The target is 2,3,4,5-tetrahydropyridine-2,6-dicarboxylate N-succinyltransferase.

Target sequence: MPSYVNIGAFVDEGTMVDTWATVGSCAQIGKHVHLSGGVGIGGVLEPVQAAPVIIEDNCFIGSRAIVVEGVRVEEEAVLGANVVLTASTKIFDVSGSSRVEYKGIIPARSVVIPGTYAKQFPAGEFHVPCALIIGKRKESTDKKTSLNNALRENNVAV

Starting minibinder sequence: MRHMFLDPRLGRRAEAIVERYRGYFEGIRVVALNVYDDDTGESRDYLVLFVWRKKRSKNRRYYYWELASTLEEFEEAVRRFAQ

A model of the two together, with the target as the first chain:
């Protein structure tokens, strides 16, 4: 079986766990979520008492995205391919005129892609990974249409 | 290294508690775990409570969770969420 749901994890109705996706221990995956191929959802107890990862209803989690360390992805969010979210990952909302930062949470309906930010080290300036919120899905009674629009409008790789 | 196992006996006892309070919740679950740490030789029980509710004015779910080490702590947590 090329996918795995670990002990204590919960995967609600209508959710797809695609090839090579893993759902770590005690992670809670909502209804009608898409976990694309190679997605890694982290477990608890590493370290002891780490919070469970929560993926709320109707999220789309792109290929090989990683969500660990008790991160919460709120309903209807879209994570592009290769987005990596840890407790320490910088999450910048760059969809407006000023940047807004989040910690450990992706707000509802956010469209997220991988990004980098400049960081100064003693050895000079280098660019380190982060996550960028680049827009929002439109609220819709037809969730599939809203997802398809978000993907096309934002040119999101999945 | 740590090794994690489901604990069916603890789980049945925790589920009995959940059943007494189930009517207070839209959704409630428990996971009963035993974790063994090779480095310390310690074995510890954990009870993970999951509770979910709709956000007001929307048909959405929001998940709450809490960790307990004993059935007594677990029931105290269940009662707090039931309020």
């Amino acid at each position: 079986m090329p996918s795995y749901v670990n002990i204590g994890a919960f995967v609600d109705e209508g959710t797809m766990v695609d090839t090579w996706a893993t759902v770590g221990s005690c992670a809670q995956i909502g209804k009608h979520v898409h976990l694309s191929g190679g997605v890694g959802i982290g477990g608890v107890l590493e370290p002891v008492q780490a919070a469970p990862v929560i993926i709320e209803d109707n999220c789309f989690i792109g290929s090989r995205a990683i969500v660990v360390e008790g991160v919460r992805v709120e309903e209807e969010a879209v994570l592009g391919a290769n987005v990596v979210l840890t407790a320490s990952t910088k999450i910048f909302d760059v969809s407006g005129s000023s940047r807004v930062e989040y910690k450990g949470i992706i707000p509802a309906r956010s469209v997220v892609i991988p990004g980098t930010y400049a960081k100064q080290f003693p050895a000079g300036e280098f660019h380190v990974p982060c996550a960028l919120i680049i827009g929002k899905r439109k609220e819709s009674t037809d969730k599939k249409t809203s997802l398809n629009n978000a993907l096309r409008e934002n040119n999101v790789a999945v | 290294m740590r090794h994690m196992f489901l604990d069916p006996r603890l789980g049945r006892r925790a589920e009995a508690i959940v059943e007494r309070y189930r009517g207070y919740f839209e959704g409630i679950r428990v996971v009963a775990l035993n974790v063994y740490d090779d480095d310390t030789g310690e074995s510890r029980d954990y009870l993970v409570l999951f509770v979910w509710r709709k956000k007001r004015s929307k048909n959405r779910r929001y998940y709450y969770w809490e960790l307990a080490s004993t059935l007594e702590e677990f029931e105290e947590a269940v009662r707090r969420f039931a309020q």

Every structure and outcome here is predicted, and none is measured.

The first design swaps the binder's arginine 2 to tryptophan, phenylalanine 50 to histidine and tryptophan 65 to phenylalanine. Arg2 grazes target residues 45 to 48, Phe50 rests on target Gln28 and Pro52, and Trp65 covers target Ala51 and Pro52. The model says the interface stays about as strong, so the start is retained. His50 hydrogen-bonds to target Gln28 and the Gly8 backbone, Trp2 meets target Glu46, and Phe65 lies on target Cys26 and Pro52. Packing lost at binder Tyr62 and Leu67 may offset these gains.

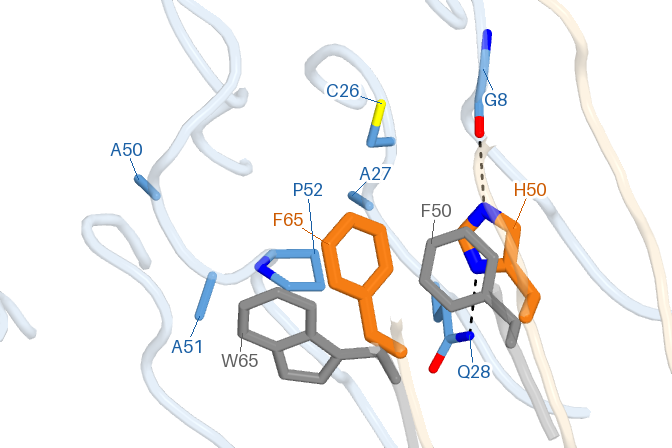
Phenylalanine 50 to histidine and tryptophan 65 to phenylalanine near target Gln28 and Pro52, with old side chains gray, new ones orange and target residues blue. Here and below, any dashes link polar atoms that lie close in one sampled model; some don't hold up in repeat predictions, and the text doesn't count them.

The next design swaps arginine 2 to proline and, on strand 2, leucine 33 to phenylalanine. Leu33 only brushes target Ile7 and Cys26. The predicted interaction roughly keeps the strength of the start, which remains the reference. Phe33 reaches target Cys26 and Val48 and Pro2 touches target Glu46, but binder Leu67 leaves target Gln49, perhaps an even trade.

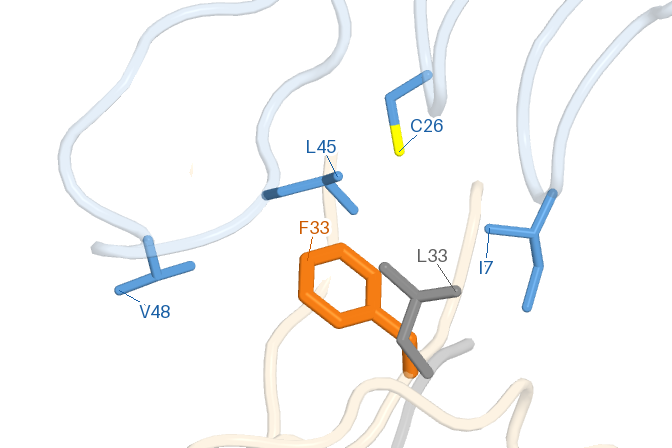
Leucine 33 to phenylalanine beside target Ile7, Cys26 and Val48.

Also on strand 2, arginine 29 to threonine is paired with leucine 33 to glutamate. Arg29 lies against target Phe10. This variant is predicted to bind far worse than the start. It cannot be placed reliably on the target, so no contacts explain the drop. Uncovering Phe10 and bringing a carboxylate near nonpolar target Ile7 are both plausible costs.

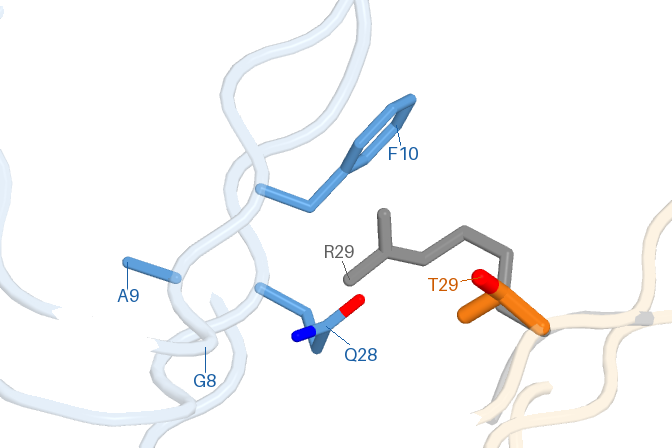
Arginine 29 to threonine, overlaid on the earlier pose, near target Phe10 and Gln28.

Tryptophan 52 to lysine, on strand 3, comes with tyrosine 62 to arginine in the following loop. Trp52 has no steady partner, while Tyr62 leans on target Arg72. The mutant is expected to bind more avidly than the start, and it becomes the best design so far. Lys52 forms a salt bridge with target Asp57, whereas Arg62 makes no lasting contact, and binder Arg61 moves from target Asp12 to Arg72. Added positive charge likely suits this largely acidic region, though neither swap is tested alone.

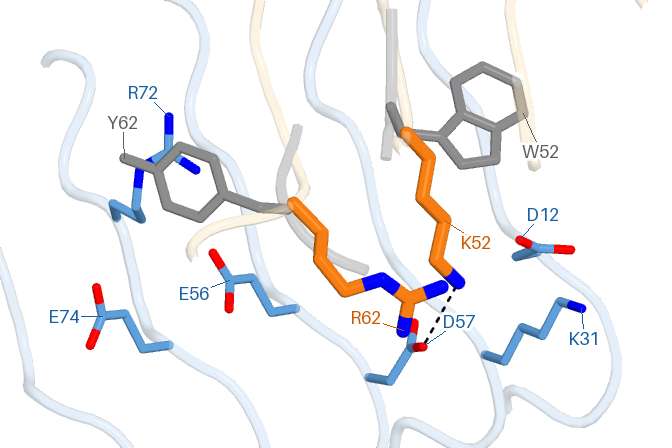
Tryptophan 52 to lysine and tyrosine 62 to arginine near target Asp57 and Arg72.

On this background come methionine 4 to valine, phenylalanine 5 to tyrosine and phenylalanine 50 to leucine. Met4 contacts target Ile7, which Phe5 skims, and Phe50 spans target Cys26, Gln28 and Pro52. For this variant, computed binding is worse. Val4 loses Ile7, Tyr5 finds no partner, and Leu50 keeps only Gln28. The smaller side chains at 4 and 50 may leave the surface underfilled.

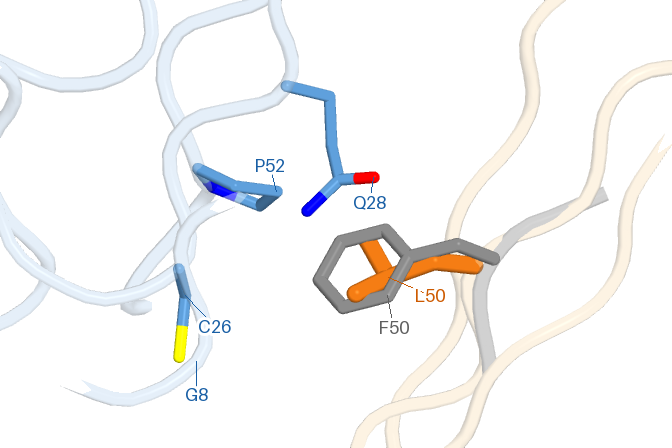
Phenylalanine 50 to leucine among target Cys26, Gln28 and Pro52.

Arginine 2 to proline returns, now with tyrosine 63 to alanine on strand 4. Here Arg2 touches target Glu46, while Tyr63 lies across target Ile54 and Glu56 and hydrogen-bonds to Asp57. The model says these swaps weaken the interface. Pro2 is disengaged, and Ala63 retains only a backbone hydrogen bond to target Arg72. Since proline was tolerated earlier, the missing bulk at 63 is the likelier cause.

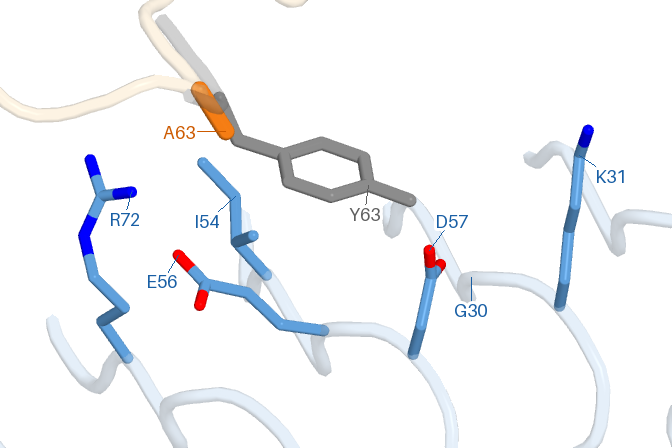
Tyrosine 63 to alanine beside target Ile54, Glu56, Asp57 and Arg72.

Another design combines leucine 6 to tyrosine, glutamate 26 to tyrosine and tyrosine 63 to arginine. Leu6 lightly touches target Ile7 and Gly8, Glu26 has no stable contact, and Tyr63 sits as before. The modelled interaction loses strength against the best design so far. The binder shifts, with Tyr6 settling on target Ile7 and Gly8 and Tyr26 still free. Arg63 forms salt bridges with target Asp12 and Asp57 but loses the backbone bond to Arg72, suggesting that new charge pairs need not repay a disturbed fit.

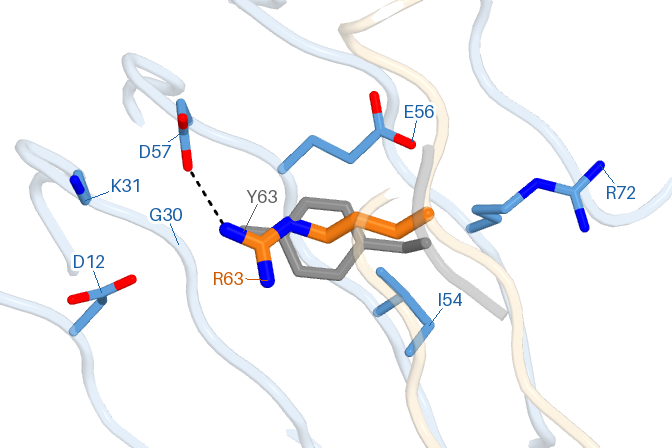
Tyrosine 63 to arginine near target Asp12, Ile54 and Asp57.

In the binder's loop, arginine 61 to glutamine accompanies arginine 62 to tyrosine. Arg61 lies against target Arg72 despite their like charges, and Arg62 has no fixed partner. The variant is predicted to bind worse. Neither new residue engages the target, and binder Tyr63 loses its hold on target Glu56 and Asp57. The loop's positive charge may help draw it toward these acids.

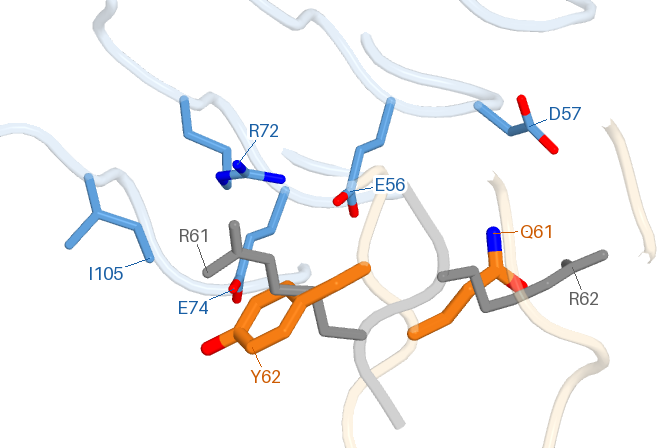
Arginine 61 to glutamine and arginine 62 to tyrosine near target Glu56, Asp57 and Arg72.

Leucine 6 to phenylalanine, arginine 29 to glutamate and leucine 67 to glycine are tried together. Leu6 borders target Ile7, Arg29 covers target Phe10 and hydrogen-bonds to Gln28, and Leu67 rests on target Val48 and Gln49. This mutant is expected to bind far less avidly than the best design so far. No dependable arrangement of the complex emerges, so the cause is uncertain. Charge reversal at 29 could be responsible, as could a flexible glycine loosening strand 4.

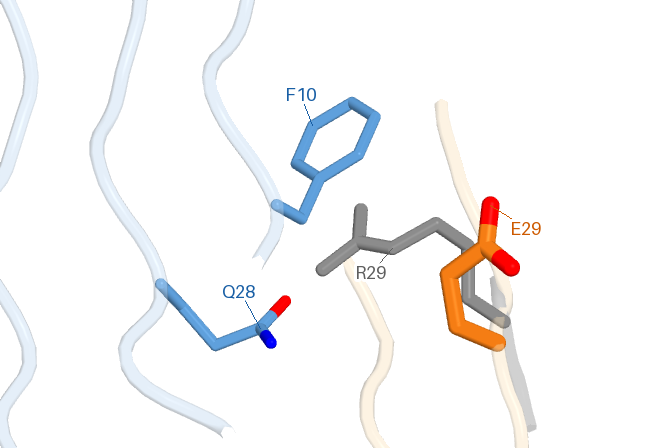
Arginine 29 to glutamate beside target Phe10 and Gln28.

The next swaps are phenylalanine 5 to lysine and leucine 67 to arginine, replacing residues that respectively graze target Ile7 and contact target Val48 and Gln49. For this variant, predicted binding is better, and both swaps are carried forward. Lys5 remains marginal, while Arg67 hydrogen-bonds to the backbone of target Val48, Gln49 and Ala50. A guanidinium group suits a loop's exposed carbonyls, making Arg67 the likelier contributor.

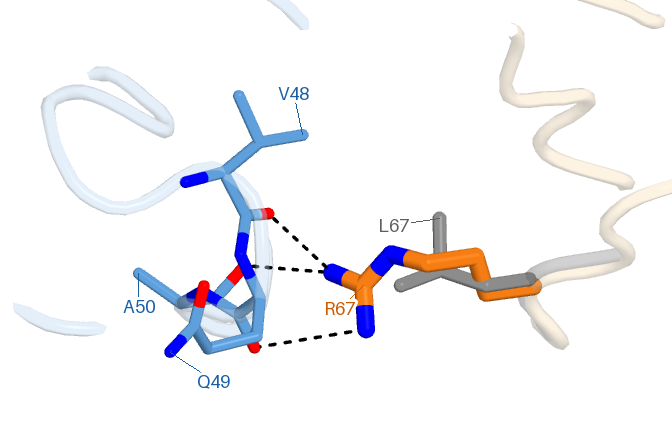
Leucine 67 to arginine along target Val48, Gln49 and Ala50.

Valine 48 to phenylalanine, on the binder's strand 3, joins tyrosine 63 to methionine and tyrosine 64 to aspartate. Of the old residues, only Tyr63 steadily engages the target, at Ile54, Glu56, Asp57 and Arg72. The model says the combination strengthens the interface, making it the best design so far. Phe48 reaches target Cys26, and Asp64 forms a salt bridge with target Arg72. Met63 keeps the backbone bond and fits against target Gln28, Gly30, Ile54 and Glu56. Fuller packing and charge pairing may both contribute.

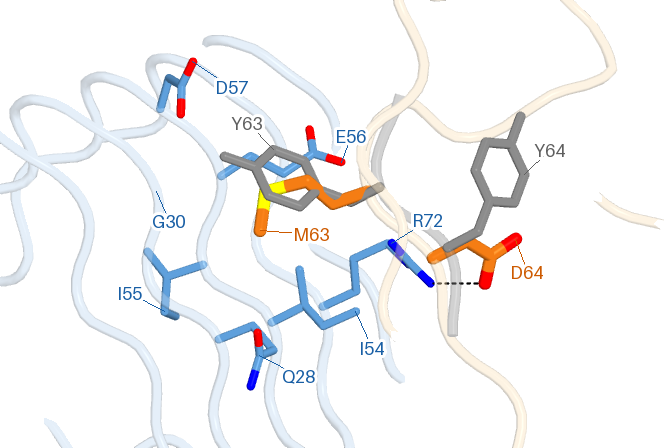
Tyrosine 63 to methionine and tyrosine 64 to aspartate near target Gln28, Ile54 and Arg72.

That design then receives phenylalanine 50 to methionine, arginine 61 to serine and arginine 67 to lysine. Phe50 covers target Cys26, Gln28 and Pro52, Arg61 flanks target Arg72, and Arg67 holds the backbone of target Gln49 and Ala50. The computed interaction loses strength. Met50 misses Cys26, Ser61 hydrogen-bonds to target Glu74, and Lys67 switches to the backbone of target Pro47 and Val48. Even conservative swaps may sacrifice the useful shape of a ring or guanidinium group.

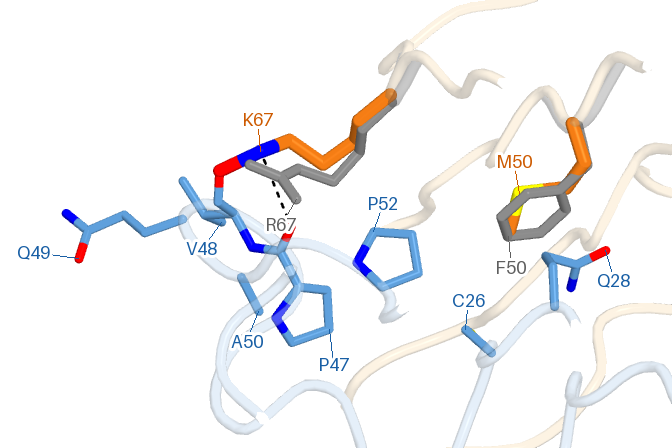
Phenylalanine 50 to methionine and arginine 67 to lysine near target Cys26, Pro47, Val48 and Pro52.

Phenylalanine 50 to serine is paired with lysine 52 to isoleucine. Phe50 occupies the same patch, and Lys52 pairs with target Asp57. The variant is predicted to bind worse than the best design so far. Ser50 hydrogen-bonds to target Gln28 but gives up Cys26 and Pro52. Ile52 cannot form a salt bridge, and binder Arg56 loses its bridges to target Glu56 and Glu74. Lost packing and lost charge pairing likely share the cost.

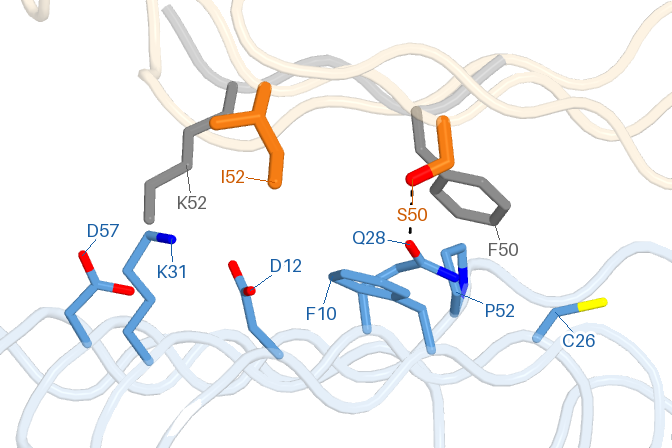
Phenylalanine 50 to serine and lysine 52 to isoleucine near target Gln28, Pro52 and Asp57.

Leucine 6 to histidine and phenylalanine 48 to asparagine replace binder residues resting on target Ile7 and Cys26, respectively. The mutant is expected to bind less avidly. Neither replacement holds a contact, and binder Val35 and Tyr46 both let go of target Val48. Polar side chains seem poorly matched to this hydrophobic surface.

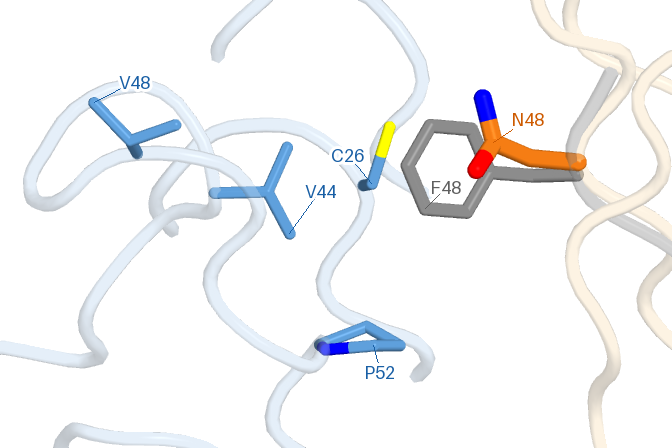
Phenylalanine 48 to asparagine facing target Cys26, Val44, Val48 and Pro52.

Arginine 56 to leucine and arginine 61 to lysine alter the binder's loop. Arg56 forms salt bridges with target Glu56, Glu74 and Glu75, and Arg61 adjoins target Arg72. For this variant, predicted binding is about the same, and the swaps are not kept. Lys61 behaves like the arginine, while Leu56 loses the bridges. They may be worth little because water competes for exposed charges.

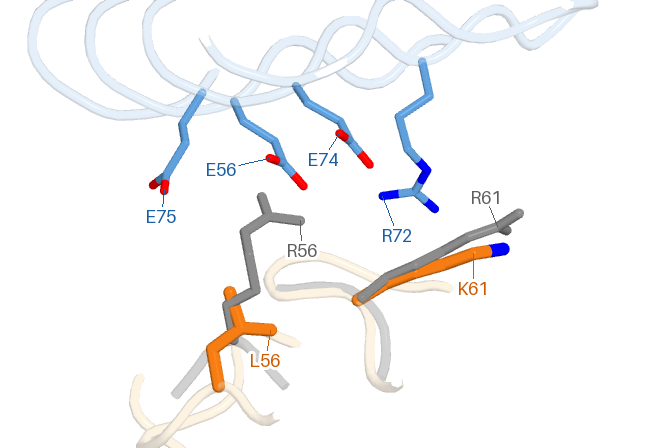
Arginine 56 to leucine and arginine 61 to lysine near target Glu56, Arg72, Glu74 and Glu75.

The best design overall differs from the start by Lys5, Phe48, Lys52, Arg62, Met63, Asp64 and Arg67. It is predicted to bind far better than the start, with a confidently modelled interface.

Final sequence: MRHMKLDPRLGRRAEAIVERYRGYFEGIRVVALNVYDDDTGESRDYLFLFVKRKKRSKNRRRMDWERASTLEEFEEAVRRFAQ

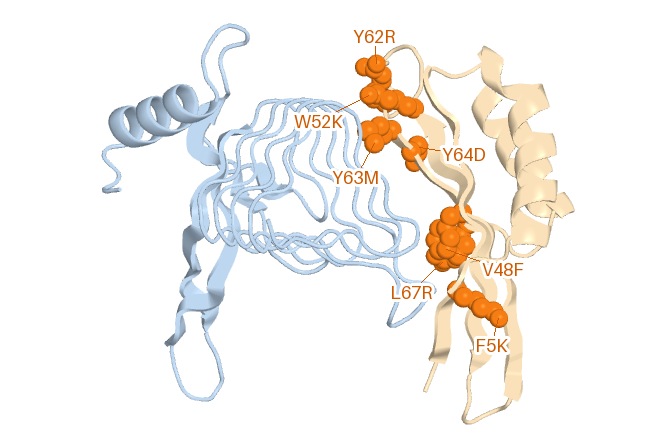
The whole final complex, with the target pale blue, the binder pale orange and side chains that differ from the start as orange spheres.

Against this target, the predictions favor a hydrophobic sheet face bordered by well-placed polar groups, although grouped swaps leave each position's share an inference. At the center, they favor aromatic rings at binder positions 48 and 50, together covering target Cys26, Gln28 and Pro52, with binder Trp65 alongside. Binder Met4, Leu6 and Leu33 supply nonpolar cover for target Leu45 and Ile7. Position 63 suits a sizeable uncharged side chain, such as methionine, that lies on target Ile54 while preserving the backbone bond to Arg72.

Around the rim, they favor binder Arg29 on target Phe10 and Gln28, Lys52 opposite target Asp57, Asp64 opposite target Arg72, and Arg67 along the backbone of target Gln49 and Ala50. Long, positively charged residues seem preferable at binder positions 61 and 62, whereas 2 and 56 appear tolerant. The predictions argue against removing the ring at 50, placing alanine or arginine at 63, or putting polar residues at 6 and 48. They argue most strongly against combinations that replace Arg29 while adding an acid at 33 or a glycine at 67.